# Fitting a Helical Minibinder to Carbonic Anhydrase

A surface that mixes exposed hydrocarbon with polar groups poses a problem of balance: a binder must cover the nonpolar side chains without depriving nearby charges and hydrogen-bonding groups of partners. This site on carbonic anhydrase was such a surface, with leucine, methionine and aromatic rings lying among hydroxyls, amides and carboxylates. All structures and changes in binding described here came from computation, not experiment.

Target sequence: MSNSYEQIFENNRKWVESKLSQDQDFFTNLAATQTPEYLYIGCSDSRATAEELMGAKPGEVFVTRNIANVVNTLDMSSTSVIQYAVEHLKVKHIIVCGHYNCGGVKAAMTPQDLGLLNPWLRNIRDVYRLHQAELDAIEDEHKRYDRLVELNVQEQCINVIKMACVQERYITENFPIVHGWVFDLRTGKLIDLEIDFENILKDIQKIYDLTNSDWMMRNK

Starting binder sequence: GVSREELDRFYRAELGVSYDEDMAAAREELSEVARENGVSEDDVLAAFEDWAESRDLQEAARRWLREN

Here is the predicted structure of the unmutated complex.
């Protein structure tokens, strides 16, 4: 009769046998260089794994998580992960995935109590301020909260598209493409926000070109 | 280039931390991301060092400094 500690190693042995019976090279491939097709940027509050909600196999998705799936273009940890995925892993898709009832988004809507000085909450509060007319017009607080979750994903997608490594690779190789998703924990449904990647990129280039042109003329 | 002092001033204003603090936190988080995804920490940290030299960060800092 094995005890619970010994059962862990018996379970591991069975797991190894199961994986090898399905794919003799499973552990060799797991140990090899990772070649995922997707970068997934999710919320640390999410209870479902990216692989589960996507129906993906191990190694298909490169995952990073933070509070409220924020991408601050100055935040070195998230931007370096994106740069690695784009330049080294050559991912074809970058997904920013939020979820309804996100605690970080709710905290950003609550005045004063939960991090007035927290730079992360400031990122989400900036999204609210940018979309304040639309959000304030929504009378139902639950609907306003859900909409802020969606707008936050949209704005973080824009931040990803602003990154030079994303733009440069897309111009030369037609990838990566940036997507915004919202996951509903209550239903298991995954909602594609249908981010218009190409028009967003075009609009970013207009703003950048106008700013640079004006700056250059003034400094001559 | 932007001086380290100018970069620290920009970082404190925009992120609420110094440049060196953000660099240290980033290295620690990137090591954890590498372990969680089964990739080489050396490879991820090398990409980080390349990013730290990127033109986008310096241009953003230069723009902020012109305005402040």
């Amino acid at each position: 009769m094995s005890n619970s500690y010994e059962q862990i190693f018996e379970n591991n042995r069975k797991w190894v046998e199961s994986k090898l019976s399905q794919d003799q090279d499973f552990f060799t491939n797991l140990a090899a260089t990772q070649t995922p097709e997707y970068l997934y940027i999710g919320c640390s509050d999410s209870r479902a794994t990216a692989e589960e909600l996507m129906g993906a196999k191990p190694g298909e998705v490169f995952v990073t998580r933070n509070i409220a799936n924020v991408v601050n273009t100055l935040d070195m940890s998230s931007t370096s992960v994106i740069q690695y995925a784009v330049e080294h892993l050559k991912v074809k898709h970058i997904i920013v995935c939020g979820h309804y009832n996100c605690g970080g988004v709710k905290a950003a809507m609550t005045p004063q109590d939960l991090g007035l000085l927290n730079p992360w909450l400031r990122n989400i509060r900036d999204v609210y301020r940018l979309h304040q007319a639309e959000l304030d017009a929504i009378e139902d607080e639950h609907k306003r909260y859900d909409r802020l979750v969606e707008l936050n994903v949209q704005e973080q997608c824009i931040n990803v598209i602003k990154m030079a490594c994303v733009q440069e690779r897309y111009i030369t190789e037609n990838f990566p493409i940036v997507h915004g998703w919202v996951f509903d924990l209550r239903t298991g449904k995954l909602i594609d926000l249908e981010i218009d990647f190409e028009n967003i990129l075009k609009d970013i280039q207009k703003i950048y070109d106008l700013t640079n042109s004006d700056w250059m003329m003034r400094n001559k | 280039g932007v001086s380290r002092e100018e970069l620290d001033r920009f970082y404190r204003a925009e992120l609420g931390v110094s440049y060196d603090e953000d660099m240290a936190a980033a290295r620690e988080e990137l090591s954890e991301v590498a372990r969680e995804n089964g990739v080489s920490e050396d490879d991820v940290l090398a990409a980080f060092e390349d990013w730290a030299e990127s033109r986008d960060l310096q241009e953003a800092a230069r723009r902020w400094l012109r305005e402040n």

The 68-residue binder initially lay against the target helix bearing Met76, Ser77 and Tyr84. It also reached the target's Leu74 in the preceding loop, Phe62 and Val63 in a strand, and the backbone of Ala164. Each step introduced one mutation into the best design so far, called the parent.

## Step 1. Phe48Asn

Phe48Asn, in the binder's third helix, was predicted to impair binding and was discarded. The phenyl ring had rested against the target's Met76 and Ser80, whereas the asparagine variant could not be placed reliably. A small polar amide was probably a poor substitute for a ring beside methionine.

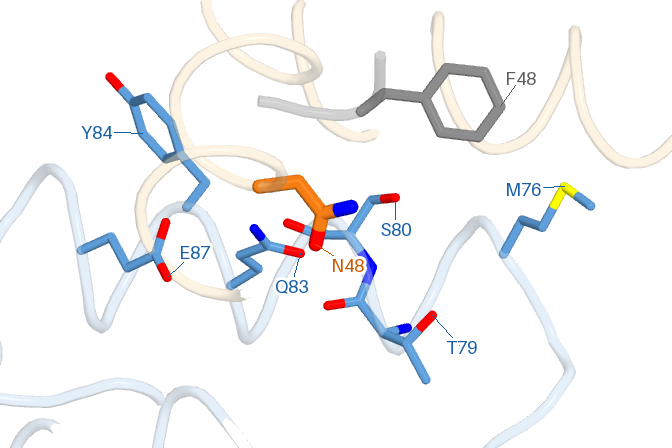
Phe48Asn overlaid on the parent's pose near target Met76 and Ser80, with the old side chain gray, the new one orange and target residues blue. Only one of the repeated predictions is pictured each time, with dashes for its possible hydrogen bonds; the discussion ignores those that don't recur across predictions.

## Step 2. Ala26Leu

Predicted affinity decreased with Ala26Leu in helix 2, so the parent was retained. Alanine had fitted against the target's Met76 and Ser77, but with leucine no convincing bound arrangement emerged. Although leucine suits methionine chemically, the space may have admitted little more than a methyl group.

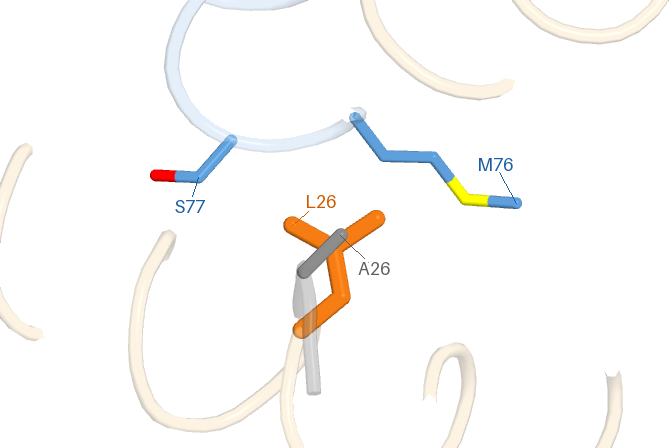
Ala26Leu beside target Met76 and Ser77.

## Step 3. Asp22Ser

With Asp22Ser, also in helix 2, the modelled interface improved. Aspartate had held a negative charge close to the target's Asp75, while the neutral serine lay against the target's Met76. Relief of electrostatic repulsion was the likely benefit, and this variant became the parent.

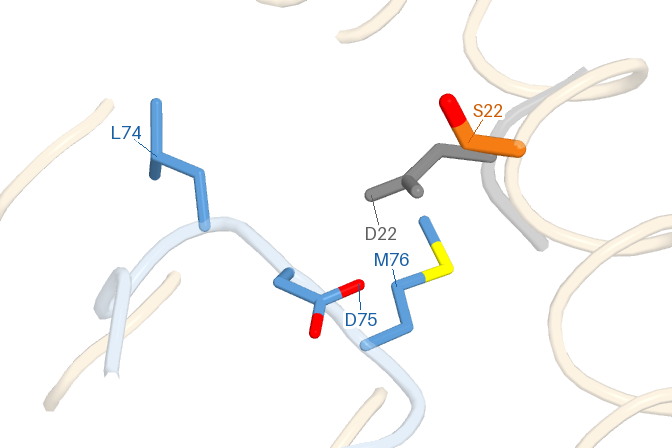
Asp22Ser with target Leu74, Asp75 and Met76.

## Step 4. Val39Ala

Val39Ala, in the loop between helices 2 and 3, left predicted affinity essentially unchanged. Both side chains touched the target's Phe62, suggesting that valine's extra methyl groups contributed little. The parent kept valine.

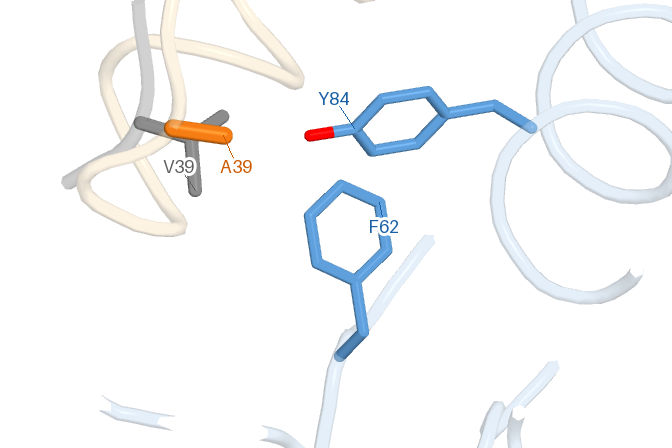
Val39Ala near target Phe62 and Tyr84.

## Step 5. Ala47Ile

Ala47Ile in helix 3 came out about level in the prediction and was not adopted. Alanine had contacted the target's Tyr84, and isoleucine reached Ser80 and Gln83 as well. However, binder Phe48 lost its contact with Ser80, and binder Trp51 lost its hydrogen bond to target Thr79. The gains and losses apparently cancelled.

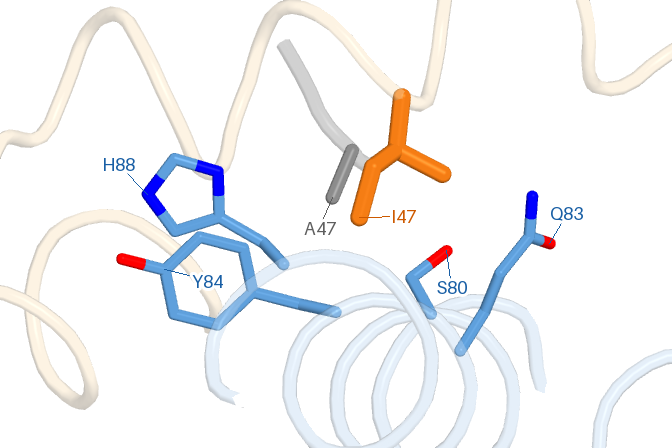
Ala47Ile among target Ser80, Gln83, Tyr84 and His88.

## Step 6. Glu29Ile

Glu29Ile in helix 2 was inferior by the score and was set aside. Glutamate had touched and hydrogen-bonded to the target's Ser77, despite lying near the negative Asp75. The isoleucine variant had no dependable placement. Any relief of repulsion was presumably outweighed by losing a hydrogen bond that hydrocarbon cannot supply.

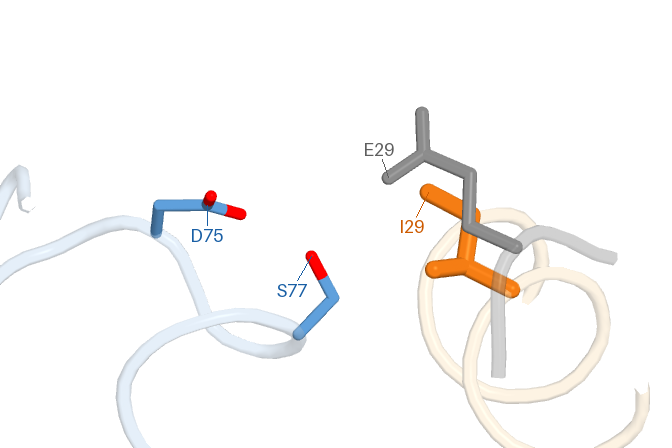
Glu29Ile beside target Asp75 and Ser77.

## Step 7. Asp56Ser

The modelled interface deteriorated with Asp56Ser in helix 4. Aspartate had hydrogen-bonded to the backbone of target Ala164, whereas serine, perhaps too short, found no lasting partner.

Other contacts shifted too. Binder Leu30 exchanged target Ser77 for Val81, binder Ala47 met target His88, and binder Trp51 gained a hydrogen bond to target Gln83. Meanwhile, the binder's Tyr11 and Glu29 lost their respective hydrogen bonds to the target's Leu74 backbone and Ser77. Aspartate, which may have held the binder in register, was retained.

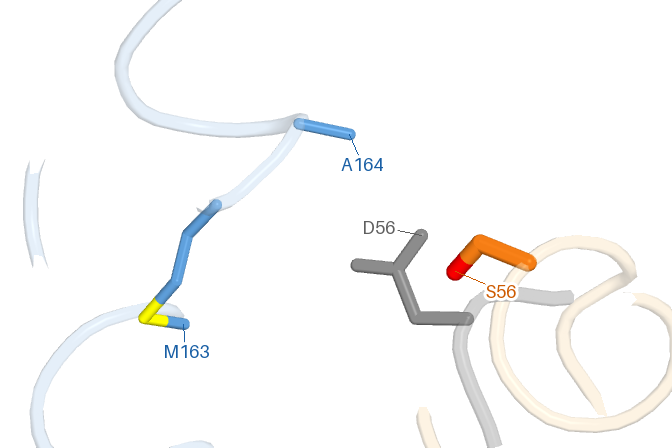
Asp56Ser next to target Met163 and Ala164.

## Step 8. Glu36Pro

Glu36Pro came out far behind in the prediction and was rejected. Glutamate had made no persistent contact with the target, yet the proline variant could not be positioned with confidence. Proline lacks the backbone amide hydrogen used in helical bonding, so it may have distorted helix 2. The adjacent binder residue, Asn37, normally bonded to the backbone of target Val63.

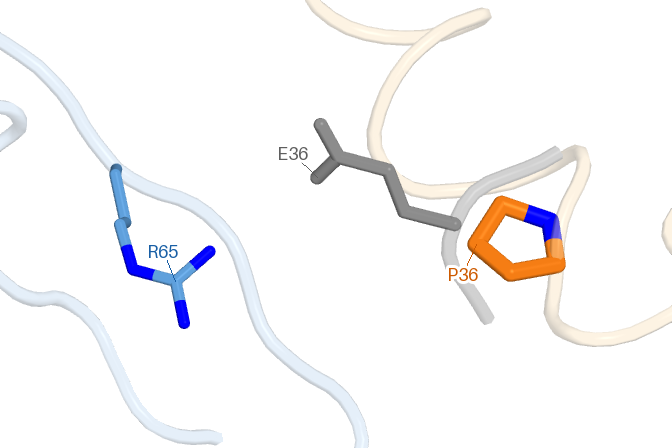
Glu36Pro superimposed on the parent's pose, with target Arg65.

## Step 9. Leu57Ile

Leu57Ile in helix 4 decreased predicted affinity, leaving the parent in place. Leucine had only grazed the target's Leu74, and isoleucine made no consistent contact. Binder Trp51 gained packing against target Gln83, but binder Tyr11 lost its hydrogen bond to the Leu74 backbone. Branching nearer the main chain may have disturbed the binder's own packing, although the contacts did not establish this.

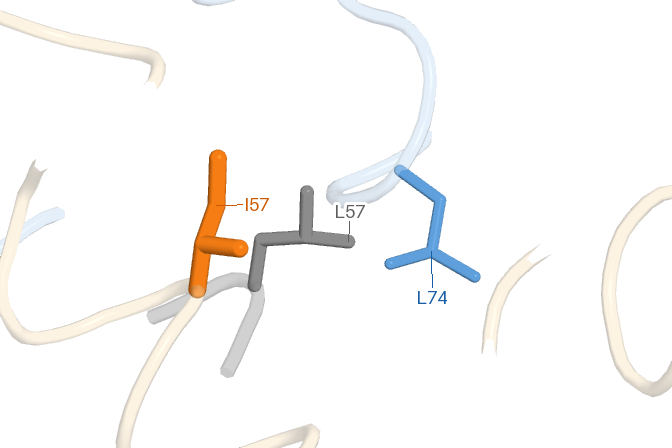
Leu57Ile near target Leu74.

## Step 10. Glu14Ile

In helix 1, Glu14Ile was predicted to impair binding severely and was dropped. Glutamate had lain against the target's Leu74 while its backbone hydrogen-bonded to the target's Arg122. No credible complex was obtained with isoleucine. The position may have needed a polar or negatively charged side chain near that arginine.

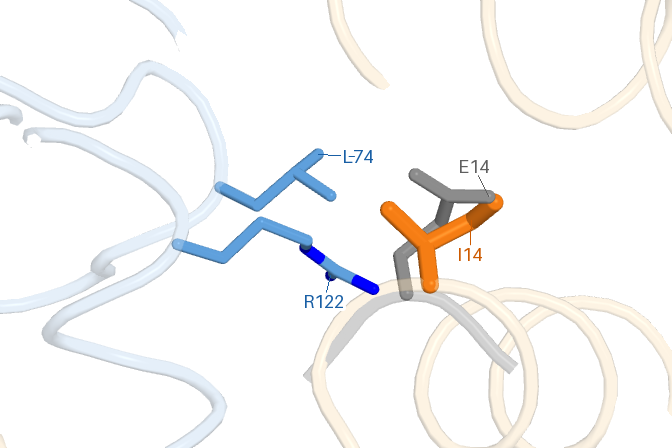
Glu14Ile overlaid on the parent's pose beside target Leu74 and Arg122.

## Step 11. Asp50Arg

Predicted affinity increased with Asp50Arg in helix 3. Aspartate had merely brushed the target's Gln83, but the longer, positive arginine formed a salt bridge with the target's Glu87. This pairing seemingly outweighed the loss of contact between binder Asp43 and target Tyr84. Arg50 joined Ser22 in the new parent.

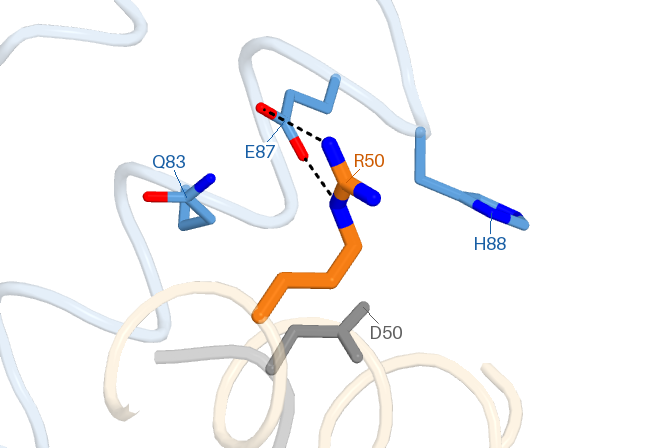
Asp50Arg with target Gln83, Glu87 and His88.

## Step 12. Trp51Tyr

Trp51Tyr, at the next position in helix 3, came out far ahead in the prediction and was carried forward. Tryptophan had contacted the target's Met76 and Thr79 and hydrogen-bonded to the latter. Tyrosine kept both packing partners, added the target's Gln83 and Met163, and hydrogen-bonded instead to the backbone of target Thr73.

The binder's Tyr11, Tyr19 and Ser22 all lost contact with Met76. The slimmer ring probably more than compensated by fitting closely and delivering its hydroxyl to the target loop.

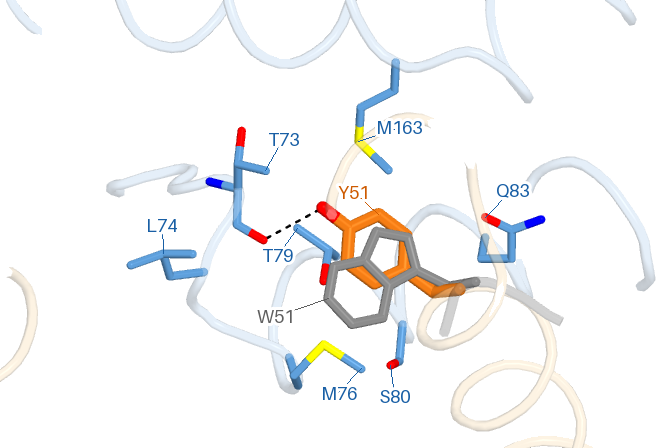
Trp51Tyr among target Thr73, Met76, Thr79, Gln83 and Met163.

## Step 13. Tyr51Leu

With Tyr51Leu, the modelled interface deteriorated sharply. On the target, leucine still met Met76 and Thr79 and added Ser80, but it lost Gln83, Met163 and the hydrogen bond to Thr73. A new bond from the backbone of binder Ala13 to target Arg122 did not make up the difference. Hydrophobic bulk alone appeared insufficient, and tyrosine stayed.

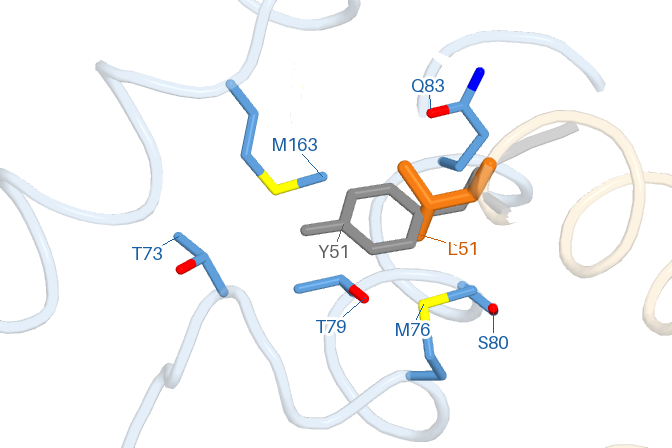
Tyr51Leu with target Thr73, Met76, Thr79, Ser80, Gln83 and Met163.

## Step 14. Tyr51Phe

Tyr51Phe was greatly inferior by the score and was not kept. Phenylalanine retained contact with the target's Met76 and Thr79 but lost the Thr73 hydrogen bond and the packing against Gln83 and Met163. The binder's Ala47 and Asp56 also parted from Gln83 and Met163, respectively.

These losses came despite binder Tyr11 and Tyr19 returning to Met76, binder Phe48 meeting target Ser80, and binder Glu29 moving clear of target Asp75. Because the mutation removed only the hydroxyl, it isolated that group's importance. The hydrogen bond probably also seated the ring among its neighbours.

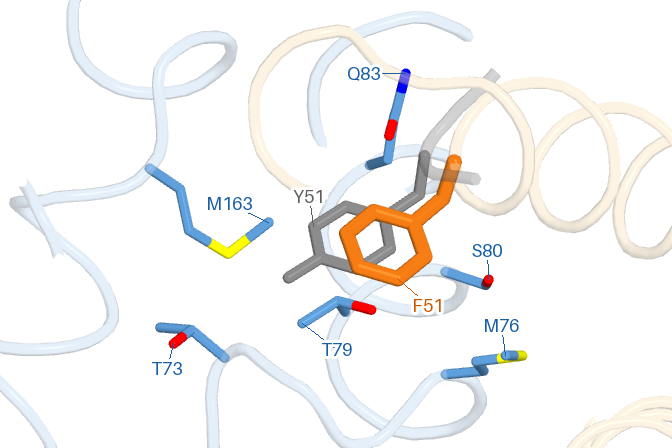
Tyr51Phe near target Thr73, Met76, Thr79, Gln83 and Met163.

## Step 15. Glu14Leu

Glu14Leu in helix 1 produced a large decrease in predicted affinity, and the parent stood. Leucine preserved both the contact with target Leu74 and the backbone hydrogen bond to target Arg122, so the local contacts did not explain the result.

Elsewhere, binder Tyr11 lost its bond to the Leu74 backbone, and binder Asp56 left target Met163. The binder's Asp43, Phe48 and Leu57 gained contacts with the target's His88, Ser80 and Met76, respectively. Since isoleucine had fared similarly, the loss of glutamate's charge or polarity was a plausible common cause.

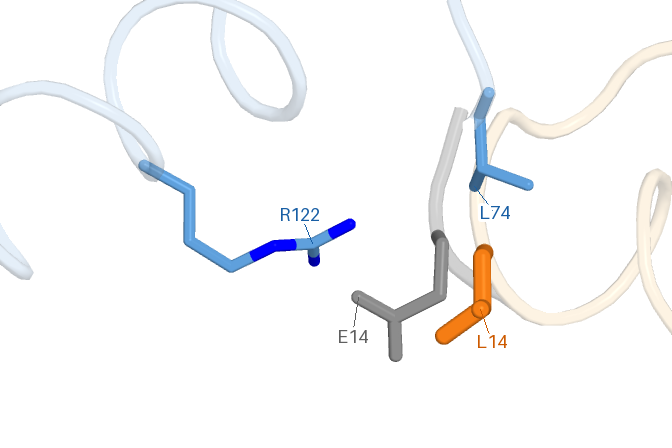
Glu14Leu beside target Leu74 and Arg122.

## The resulting design

The best design combined Asp22Ser, Asp50Arg and Trp51Tyr. It came out far ahead of the starting binder in the prediction, and its interface was modelled with confidence.

Final binder sequence: GVSREELDRFYRAELGVSYDESMAAAREELSEVARENGVSEDDVLAAFERYAESRDLQEAARRWLREN

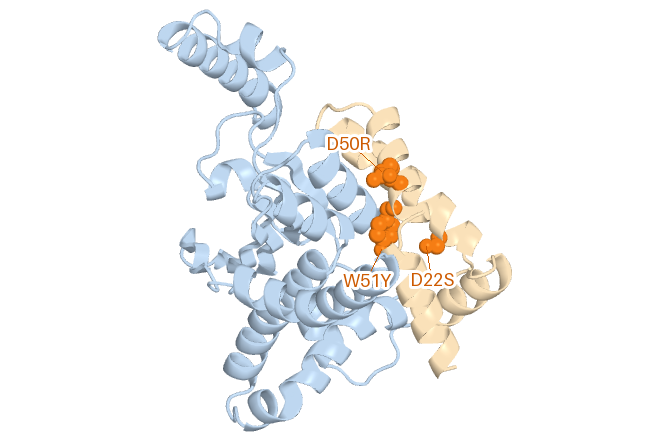
The final complex, with the target pale blue, the binder pale orange and the side chains that differ from the start as orange spheres.

## What the predictions favored

The modelled interface rested on a largely nonpolar framework. The binder's Phe10, Tyr11 and Leu15 covered target Leu74, while its Met23, Ala26 and Phe48 surrounded target Met76. Its Val33, Val39, Val44 and Ala47 lined the target's Phe62 and Tyr84, where a smaller residue at binder position 39 or a larger one at 47 made little difference.

Within that framework, the predictions favored well-placed polar groups, above all a tyrosine at position 51 reaching the target's Thr73 backbone. They also preferred arginine at 50 opposite target Glu87, neutral serine at 22 near target Asp75, and the binder's original carboxylates at 14, 29 and 56. They disfavored hydrocarbon at 14 or 29, extra bulk at 26, a small polar residue at 48, isoleucine at 57 and proline at 36 within helix 2.